Researcher: The starting design is an antibody Fv against the Bacteroidota methylmalonyl-CoA carboxyltransferase 1.3S subunit, possibly just one domain of it.

Target: MNGQTRSVEVADKKAGVKKIAHTKATADTHIGTPLQGMLSKVFVKPGDQVKKNTPLFTIEAMKMETTITAPKDFKIEKVVLAEGNLVEADDLVLETN

Starting design: VH: QVQLVQSGAEVKKPGSSVKVSCKASGGNFSRHKYSWVRQAPGQGLEWMGWIYPLYEVPNYAQKFQGRVIITADESSNTAYMELNSLKSEDTAVYYCAKMLTKLDMPDPNEDVRALDIWGQGTMVTVSS VL: DIVLTQTPLSLPVSLGDQASISCRSSQSLLYSNGNTYLHWYLQKPGQSPKLLIYKVSNRFSGVPDRFSGSGSGTDFTLKISRVEAEDLGVYFCSQNYNNITITFGAGTKLELK

Predicted structure:
């Protein structure tokens, strides 16, 4: 549990198509996504010090783009998911201090 | 156990706005989505939108886009729905409702997406 | 938007009857994770709606076992094995397939003959 969790493919080799399960945001230092879609842009990198309302990333769904902003001041410790990933609600995107 | 208590009935004139409040008790306010659903007299349920207070992200039904503003105040555990440019057809009972999430379930892998707790409703009457 | 069509819109019954209510979705509600996000609510006269059945067939806390839900894909059914007076009201199906938008069926009024 060192926070290096990337999307984990739940393998079913005989069933064919695999679904990628991502780690969920469950802690106060986790920033997840409120909705499903494509993680289209990530504006931050590890080490960044951000203030409340700083844009963090965007989710594209239903031909609309939603910007997720910082709920408080913190430092970005890790970017868990890269741009282009398909995400579900509450998937972990960032870790903070 | 979460309870949702809404503000009282309102009588409004066409063209005005109304803002209905929904106070949550029982904790974890910011980690739940809250929907607003209205019901005109003798009619069915109509979803208006939700807010996810942790992210301060609302989402609106297309019909209400541009007229509705849904907000949340984490310090008071209160969600708000404001409907602008009121018309007589906006006369309805307005409900807030909490979404049951995996955080509410004994099994954290159980994903439900249903509205488990509803407020008592707020009658808004629009008449000249 | 996903359209839910309920039939019948009105269901007159005698107490003790079996009742059956249909909900049909304009698209499959089976999500990629294996869940089907079709729910049933009951609104008794003068009350707020209450969750009755979630994800097709799961009874919510406190719901009597005379209520059962079934179906898959686009076709769903709510059954009441023996209607009691407290069961009268309007039943709504609802979907939250994409966790973004919610829609409701038009409702089915369960009422005495």
């Amino acid at each position: 549990m060192n926070g290096q969790t990337r999307s984990v493919e739940v393998a079913d080799k005989k069933a064919g198509v695999k679904k990628i399960a991502h780690t969920k945001a469950t802690a106060d230092t986790h920033i997840g996504t409120p909705l499903q879609g494509m993680l289209s842009k990530v504006f931050v990198k590890p080490g960044d010090q951000v203030k409340k309302n700083t844009p963090l990333f965007t989710i594209e769904a239903m031909k609309m783009e939603t910007t997720i902003t910082a709920p408080k001041d913190f430092k970005i410790e890790k970017v868990v998911l890269a741009e282009g990933n398909l995400v579900e609600a509450d998937d972990l995107v960032l870790e903070t201090n | 156990q979460v309870q949702l208590v809404q503000s009282g009935a309102e009588v409004k004139k066409p063209g005005s706005s109304v803002k209905v409040s929904c106070k949550a008790s029982g904790g974890n306010f910011s980690r739940h989505k809250y929907s607003w659903v209205r019901q005109a007299p003798g009619q069915g349920l109509e979803w208006m939108g939700w807010i996810y207070p942790l992210y301060e992200v609302p989402n609106y039904a297309q019909k209400f886009q541009g007229r509705v503003i849904i907000t949340a105040d984490e310090s008071s555990n209160t969600a708000y729905m404001e409907l602008n440019s009121l018309k007589s057809e906006d006369t309805a009972v307005y409900y807030c409702a909490k979404m049951l999430t995996k955080l509410d379930m004994p099994d954290p892998n159980e994903d439900v997406r249903a509205l488990d707790i509803w407020g008592q409703g707020t009658m808004v009457t629009v008449s000249s | 938007d996903i359209v839910l069509t309920q039939t019948p819109l009105s269901l007159p019954v005698s107490l003790g009857d079996q009742a059956s209510i249909s909900c049909r979705s304009s698209q499959s509600l089976l999500y990629s994770n294996g869940n089907t996000y079709l729910h049933w609510y009951l609104q008794k006269p003068g009350q707020s709606p209450k969750l009755l059945i979630y994800k097709v067939s799961n009874r919510f806390s406190g719901v009597p076992d005379r209520f059962s839900g079934s179906g898959s894909g686009t076709d769903f059914t709510l059954k009441i094995s023996r209607v009691e007076a407290e069961d009268l009201g309007v039943y709504f199906c609802s979907q939250n397939y994409n966790n973004i938008t919610i829609t409701f069926g038009a409702g089915t009024k369960l009422e005495l003959k």

How does it sit?

Modeller: It has no reliable placement on the target. All structures and outcomes here are computed predictions, untested by experiment. H: and L: mark the heavy and light chains, each numbered sequentially; unprefixed residues are the target's.

Researcher: Do H:R31E in CDR-H1, H:V57I in CDR-H2 and L:I100F in CDR-L3 weaken predicted binding?

Modeller: Yes, they do. They reverse a charge and enlarge hydrophobic side chains, but neither design settles on the target, so contacts cannot explain the loss.

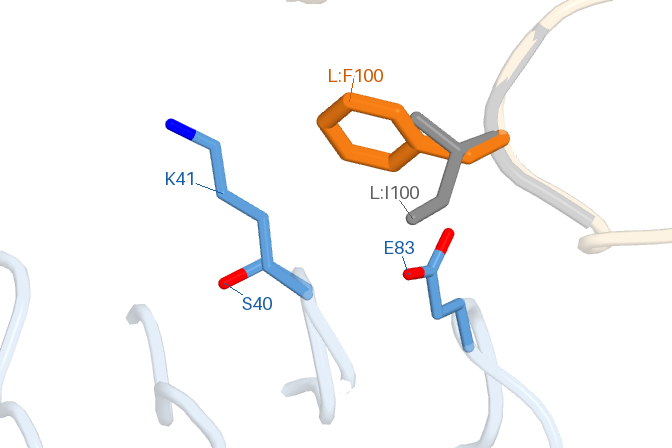
L:I100F near S40, K41 and E83, with the old binder laid onto the new pose; old side chains are gray, new ones orange and target residues blue. Only one of the repeated predictions is pictured each time, with dashes for its possible hydrogen bonds; the text counts only contacts that most of the models share.

Researcher: Up, down or flat: how do H:K33S in CDR-H1 and L:N99T in CDR-L3 affect predicted binding?

Modeller: Down. With these small hydroxyl side chains, the placement remains uncertain. The starting design stays the running best.

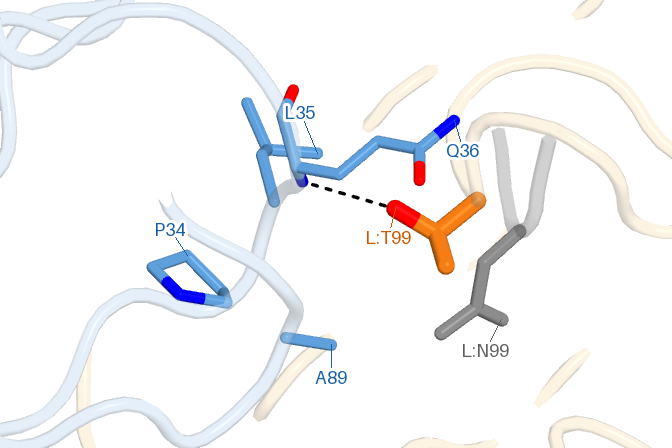
L:N99T with P34, L35, Q36 and A89.

Researcher: What is the net effect of H:T101S in CDR-H3 with L:Y97T and L:N99T in CDR-L3?

Modeller: A predicted net loss. The edits mostly remove bulk, and there is still no dependable interface to interpret.

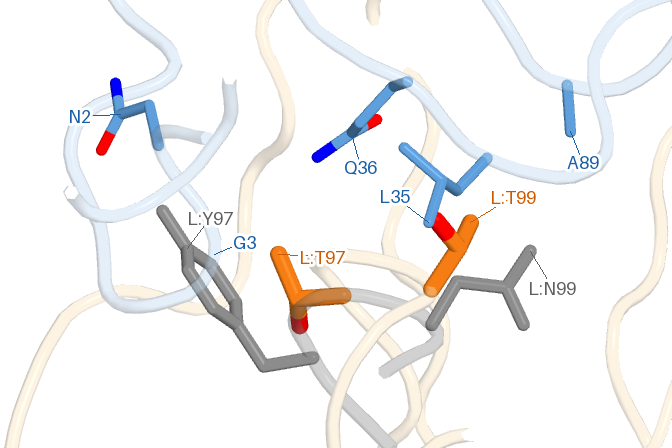
L:N99T and L:Y97T with N2, G3, L35, Q36 and A89.

Researcher: Is H:K102P in CDR-H3, with L:S32N in CDR-L1 and L:N99T, harmful or helpful?

Modeller: Very helpful in the prediction, and this becomes the running best. A defined pose appears: H:P102 rests against K24 and D90, L:T99 meets A89, and L:N32 grazes K18 and E88. Proline may stiffen the loop and remove a positive charge beside K24, but no edit is isolated.

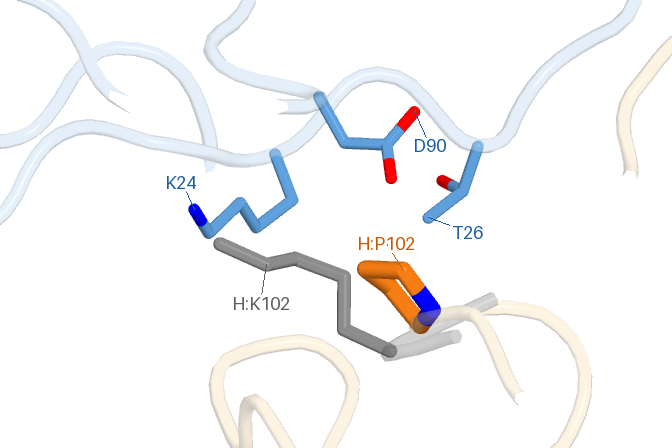
H:K102P near K24, T26 and D90, with the old binder laid onto the new pose.

Researcher: True or false: H:W50L in CDR-H2, H:L103I in CDR-H3 and L:N32T would favor binding.

Modeller: False; they are predicted to disfavor it. Position H:103 still meets T26, but H:50 loses its light touch on P34, and L:32 brushes only E88. The pose shifts, removing H:K33's hydrogen bond to the P34 backbone and H:V57's packing against T66. The tryptophan's bulk may help seat the binder.

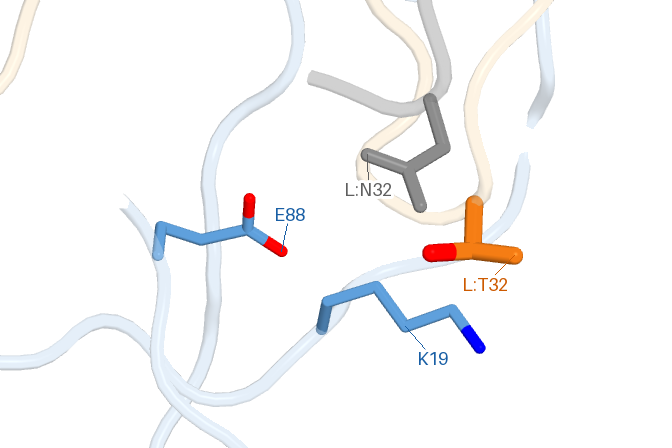
L:N32T with K19 and E88.

Researcher: Explain what H:R31K and, in CDR-H3, H:R113N do to binding.

Modeller: They severely impair predicted binding, and the pose becomes unreliable. In the running best, H:R31 hydrogen-bonds to the backbone of A27, D28 and H30, while H:R113 only skims E88. Lysine keeps the charge but lacks arginine's branched hydrogen-bond donor, which may matter here.

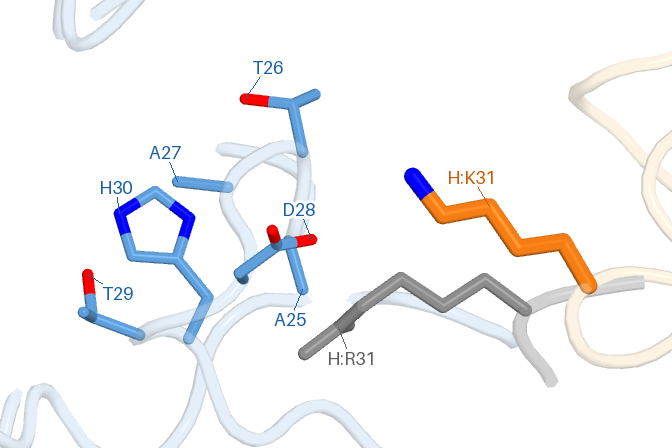
H:R31K beside the target stretch A25 to H30.

Researcher: Do H:T101S and L:Y97T weaken binding on the current running best?

Modeller: No, they greatly strengthen predicted binding and are carried forward. Before and after, H:101 only grazes D90 and L:97 only grazes Q36, so their contacts do not explain it. Both edits belonged to a losing variant before H:K102P and L:S32N arrived, suggesting that background matters.

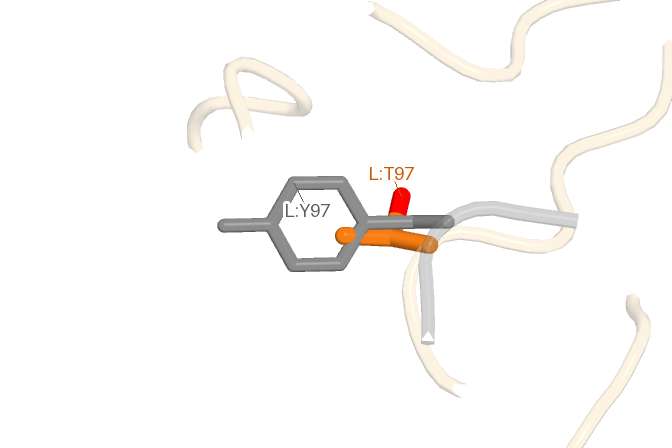
L:Y97T, with no target residue close enough to draw.

Researcher: Up, down or flat for H:R31Y with H:P102H?

Modeller: Sharply down, by prediction. Tyrosine gives up arginine's bonds to the A27 and H30 backbone for a faint contact with D28. Histidine keeps D90 and bonds to the A25 backbone, but loses K24. That new bond apparently cannot offset the losses.

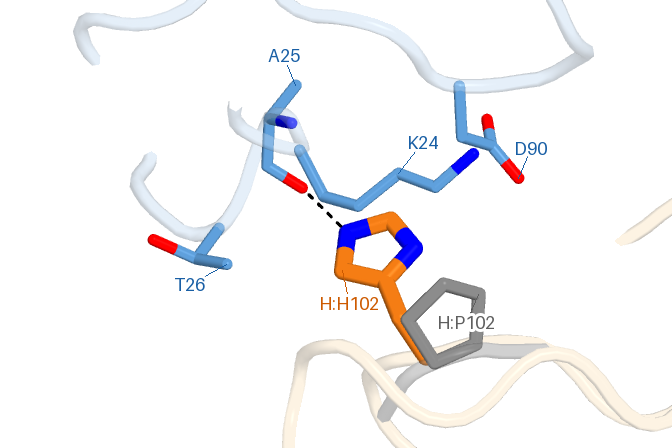
H:P102H with K24, A25, T26 and D90.

Researcher: What is the net effect of H:Y52R, H:Y55L and H:V57Q, all in CDR-H2?

Modeller: A large predicted loss, with no trustworthy pose. The original residues all lie against P34. H:Y52 also hydrogen-bonds to D90, H:Y55 bonds to the G32 backbone and covers I68, and H:V57 meets T66. The replacements probably dismantle a fitted, largely hydrophobic patch.

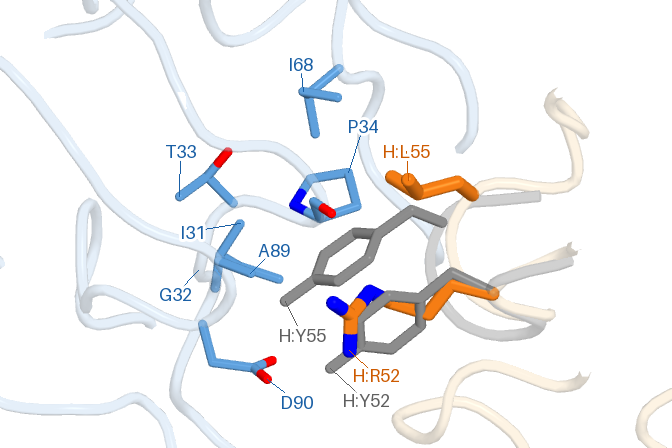
H:Y55L and H:Y52R near G32, P34, I68 and D90, with the variant laid onto the earlier pose.

Researcher: Is H:R31T with L:N32H harmful or helpful?

Modeller: Very harmful in the model, which no longer places the binder with confidence. Threonine is probably too short for arginine's backbone bonds. L:N32 hydrogen-bonds to K19 in the running best, and histidine may not reproduce that geometry.

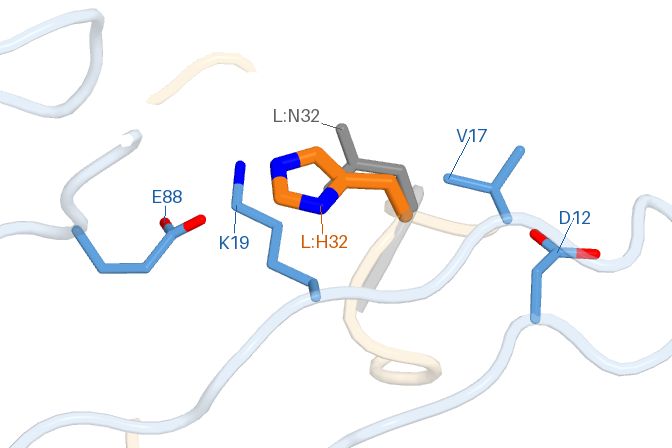
L:N32H near D12, V17, K19 and E88, with the variant laid onto the earlier pose.

Researcher: True or false: H:N28E in CDR-H1, H:Y55F and H:R113L would favor binding.

Modeller: False; predicted binding falls steeply and the pose dissolves. Glutamate adds negative charge where H:N28 brushes D28. Phenylalanine lacks the hydroxyl for bonding to G32. Leucine cannot replace H:R113's hydrogen bond to Q36 or its salt bridge with E88. Any of these could contribute.

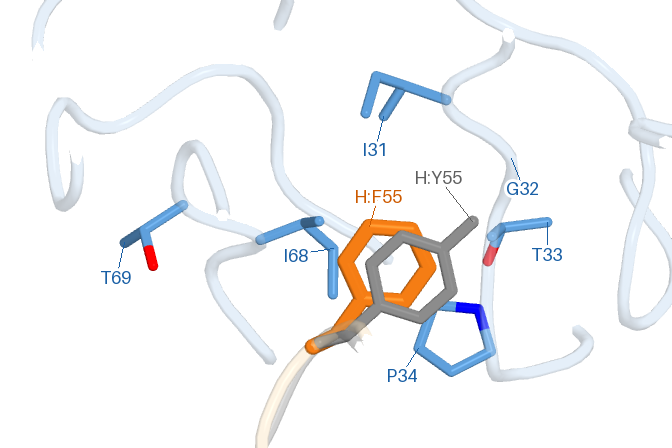
H:Y55F near G32, P34 and I68, with the variant laid onto the earlier pose.

Researcher: Explain what H:K33S, H:P58V in CDR-H2 and L:N96D in CDR-L3 do.

Modeller: They enhance predicted binding, giving a new running best. None of the new residues contacts the target steadily, and H:K33's bond to the P34 backbone goes, so the benefit looks indirect. H:N109 gains a bond to the K24 backbone, H:D111 meets E88, and L:N33 bonds to E88. Meanwhile, H:R113's salt bridge and L:Y31's bonds to Q36 and E88 disappear.

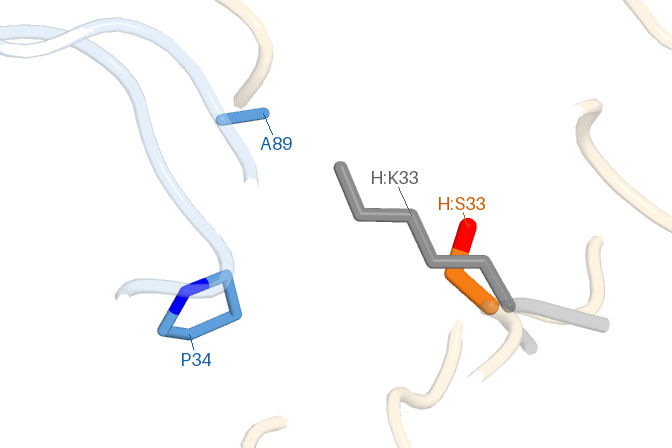
H:K33S with P34 and A89.

Researcher: Do H:R31F and, in CDR-L1, L:Y37K weaken predicted binding?

Modeller: Yes, greatly. Phenylalanine leans on D28, but its ring cannot bond to the A27 and H30 backbone. Lysine keeps the hydrogen bond to Q36 without tyrosine's packing, and L:T99 loses L35. New bonds from H:R113 to the P34 backbone and L:N35 to E88 seem not to compensate.

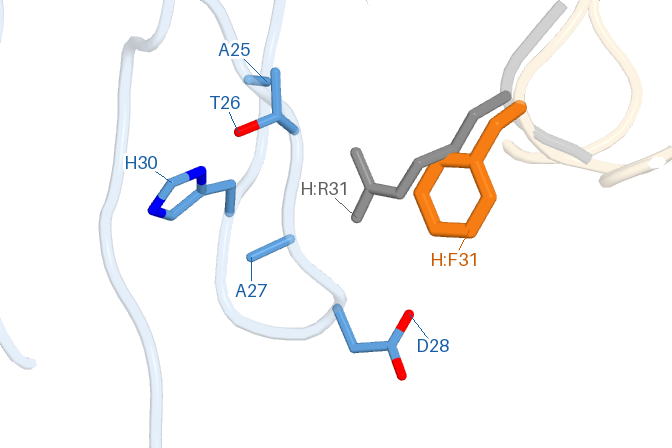
H:R31F with A25, T26, A27, D28 and H30.

Researcher: Up, down or flat for H:Y55V with L:Y31F and L:N33T in CDR-L1?

Modeller: Down, as modelled. Valine keeps P34 and I68 but loses G32. The edited light-chain positions keep their contacts, and L:F31 adds E88. Elsewhere, H:R31 and L:N35 gain bonds, but H:Y52's bond to D90 and L:Y37's hold on Q36 vanish. Those lost tyrosine interactions may outweigh the gains.

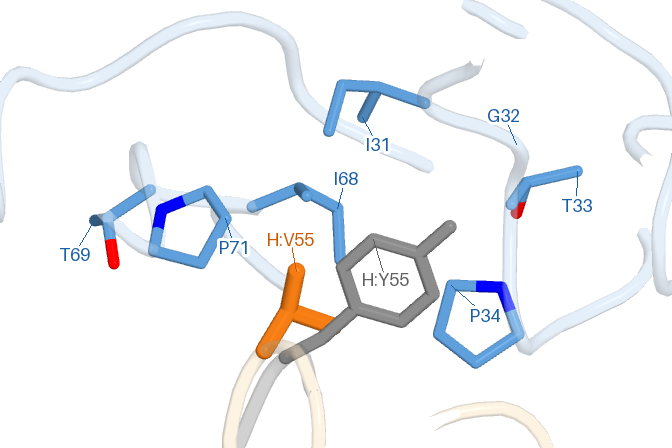
H:Y55V with I31 through P34, I68, T69 and P71.

Researcher: What is the net effect of H:L54M in CDR-H2, H:D111Y in CDR-H3 and L:Y31R?

Modeller: A predicted net loss, despite appealing chemistry. Methionine keeps P71. H:Y111 removes a like-charge pairing with E88, meets K24 and bonds to D90, while L:R31 forms a salt bridge with E88. However, L:31 leaves Q36, L:N33 releases E88, and H:V57 trades T66 for L35. The new contacts may displace better ones.

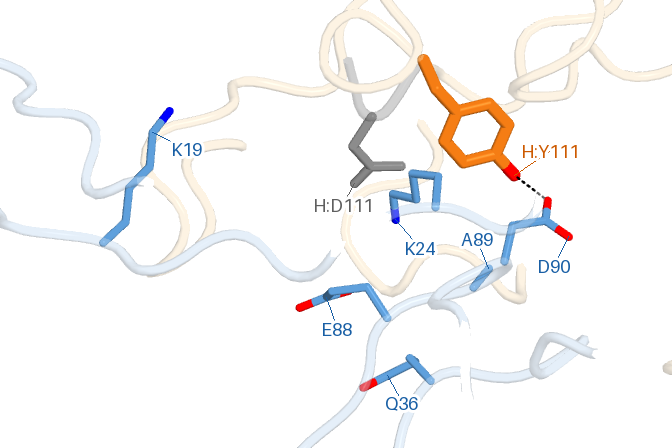
H:D111Y with K19, K24, Q36, E88, A89 and D90.

Researcher: Is H:Y52D with H:L103D and L:N32G harmful or helpful?

Modeller: Predicted to be very harmful, leaving no credible pose. Aspartates replace the ring against P34 and the leucine against T26, and H:D52 could repel D90, the tyrosine's hydrogen-bond partner. L:N32 by now only grazes L86, though glycine might loosen its loop.

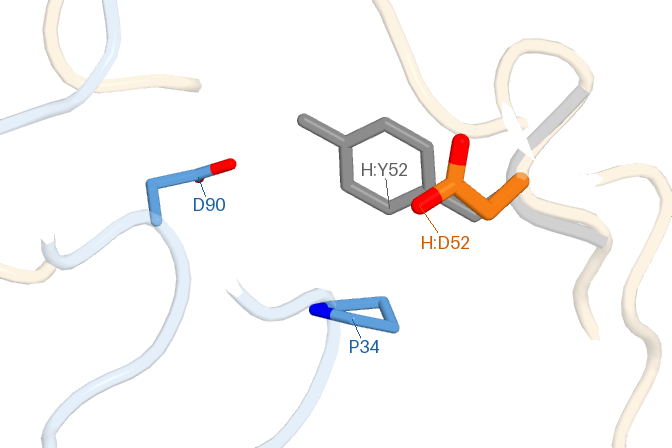
H:Y52D near P34 and D90, with the variant laid onto the earlier pose.

Researcher: Which design is best overall?

Modeller: The one carrying H:K33S, H:P58V, H:T101S, H:K102P, L:S32N, L:N96D, L:Y97T and L:N99T. It has a confident modelled interface and far better predicted binding than the start.

Its sequence: VH: QVQLVQSGAEVKKPGSSVKVSCKASGGNFSRHSYSWVRQAPGQGLEWMGWIYPLYEVVNYAQKFQGRVIITADESSNTAYMELNSLKSEDTAVYYCAKMLSPLDMPDPNEDVRALDIWGQGTMVTVSS VL: DIVLTQTPLSLPVSLGDQASISCRSSQSLLYNNGNTYLHWYLQKPGQSPKLLIYKVSNRFSGVPDRFSGSGSGTDFTLKISRVEAEDLGVYFCSQDTNTITITFGAGTKLELK

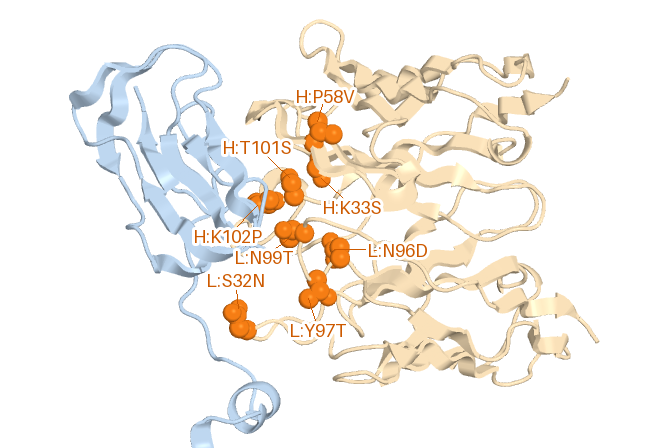
The whole final complex, with the target pale blue, the binder pale orange and side chains that differ from the start as orange spheres.

Researcher: What does this target want from a binder?

Modeller: The predictions favor hydrogen bonds to its exposed backbone, with close packing around P34 and Q36. Because the edits come in groups, individual preferences are inferences.

On the heavy chain, they favor arginine at H:31 for the A27 and H30 backbone; every variant replacing it fares worse. Tyrosines at H:52 and H:55 cover P34 while bonding to D90 and G32. Nonpolar H:W50, H:L54 and H:V57 meet L35, P71 and T66. H:P102 fits against K24 and D90, H:L103 against T26 and H:R113 against A89, while H:N109 bonds to the K24 backbone.

On the light chain, they favor tyrosines at L:31 and L:37 against Q36, and a neutral polar side chain at L:33 for E88. Threonines at L:97 and L:99 accompany backbone hydrogen bonds involving Q36, and L:N98 and L:I100 cover M62.

The predictions argue against stripping those tyrosines of rings or hydroxyls, putting charges into the packing around P34 and T26, or assuming that a new salt bridge to E88 repays the contacts it disturbs.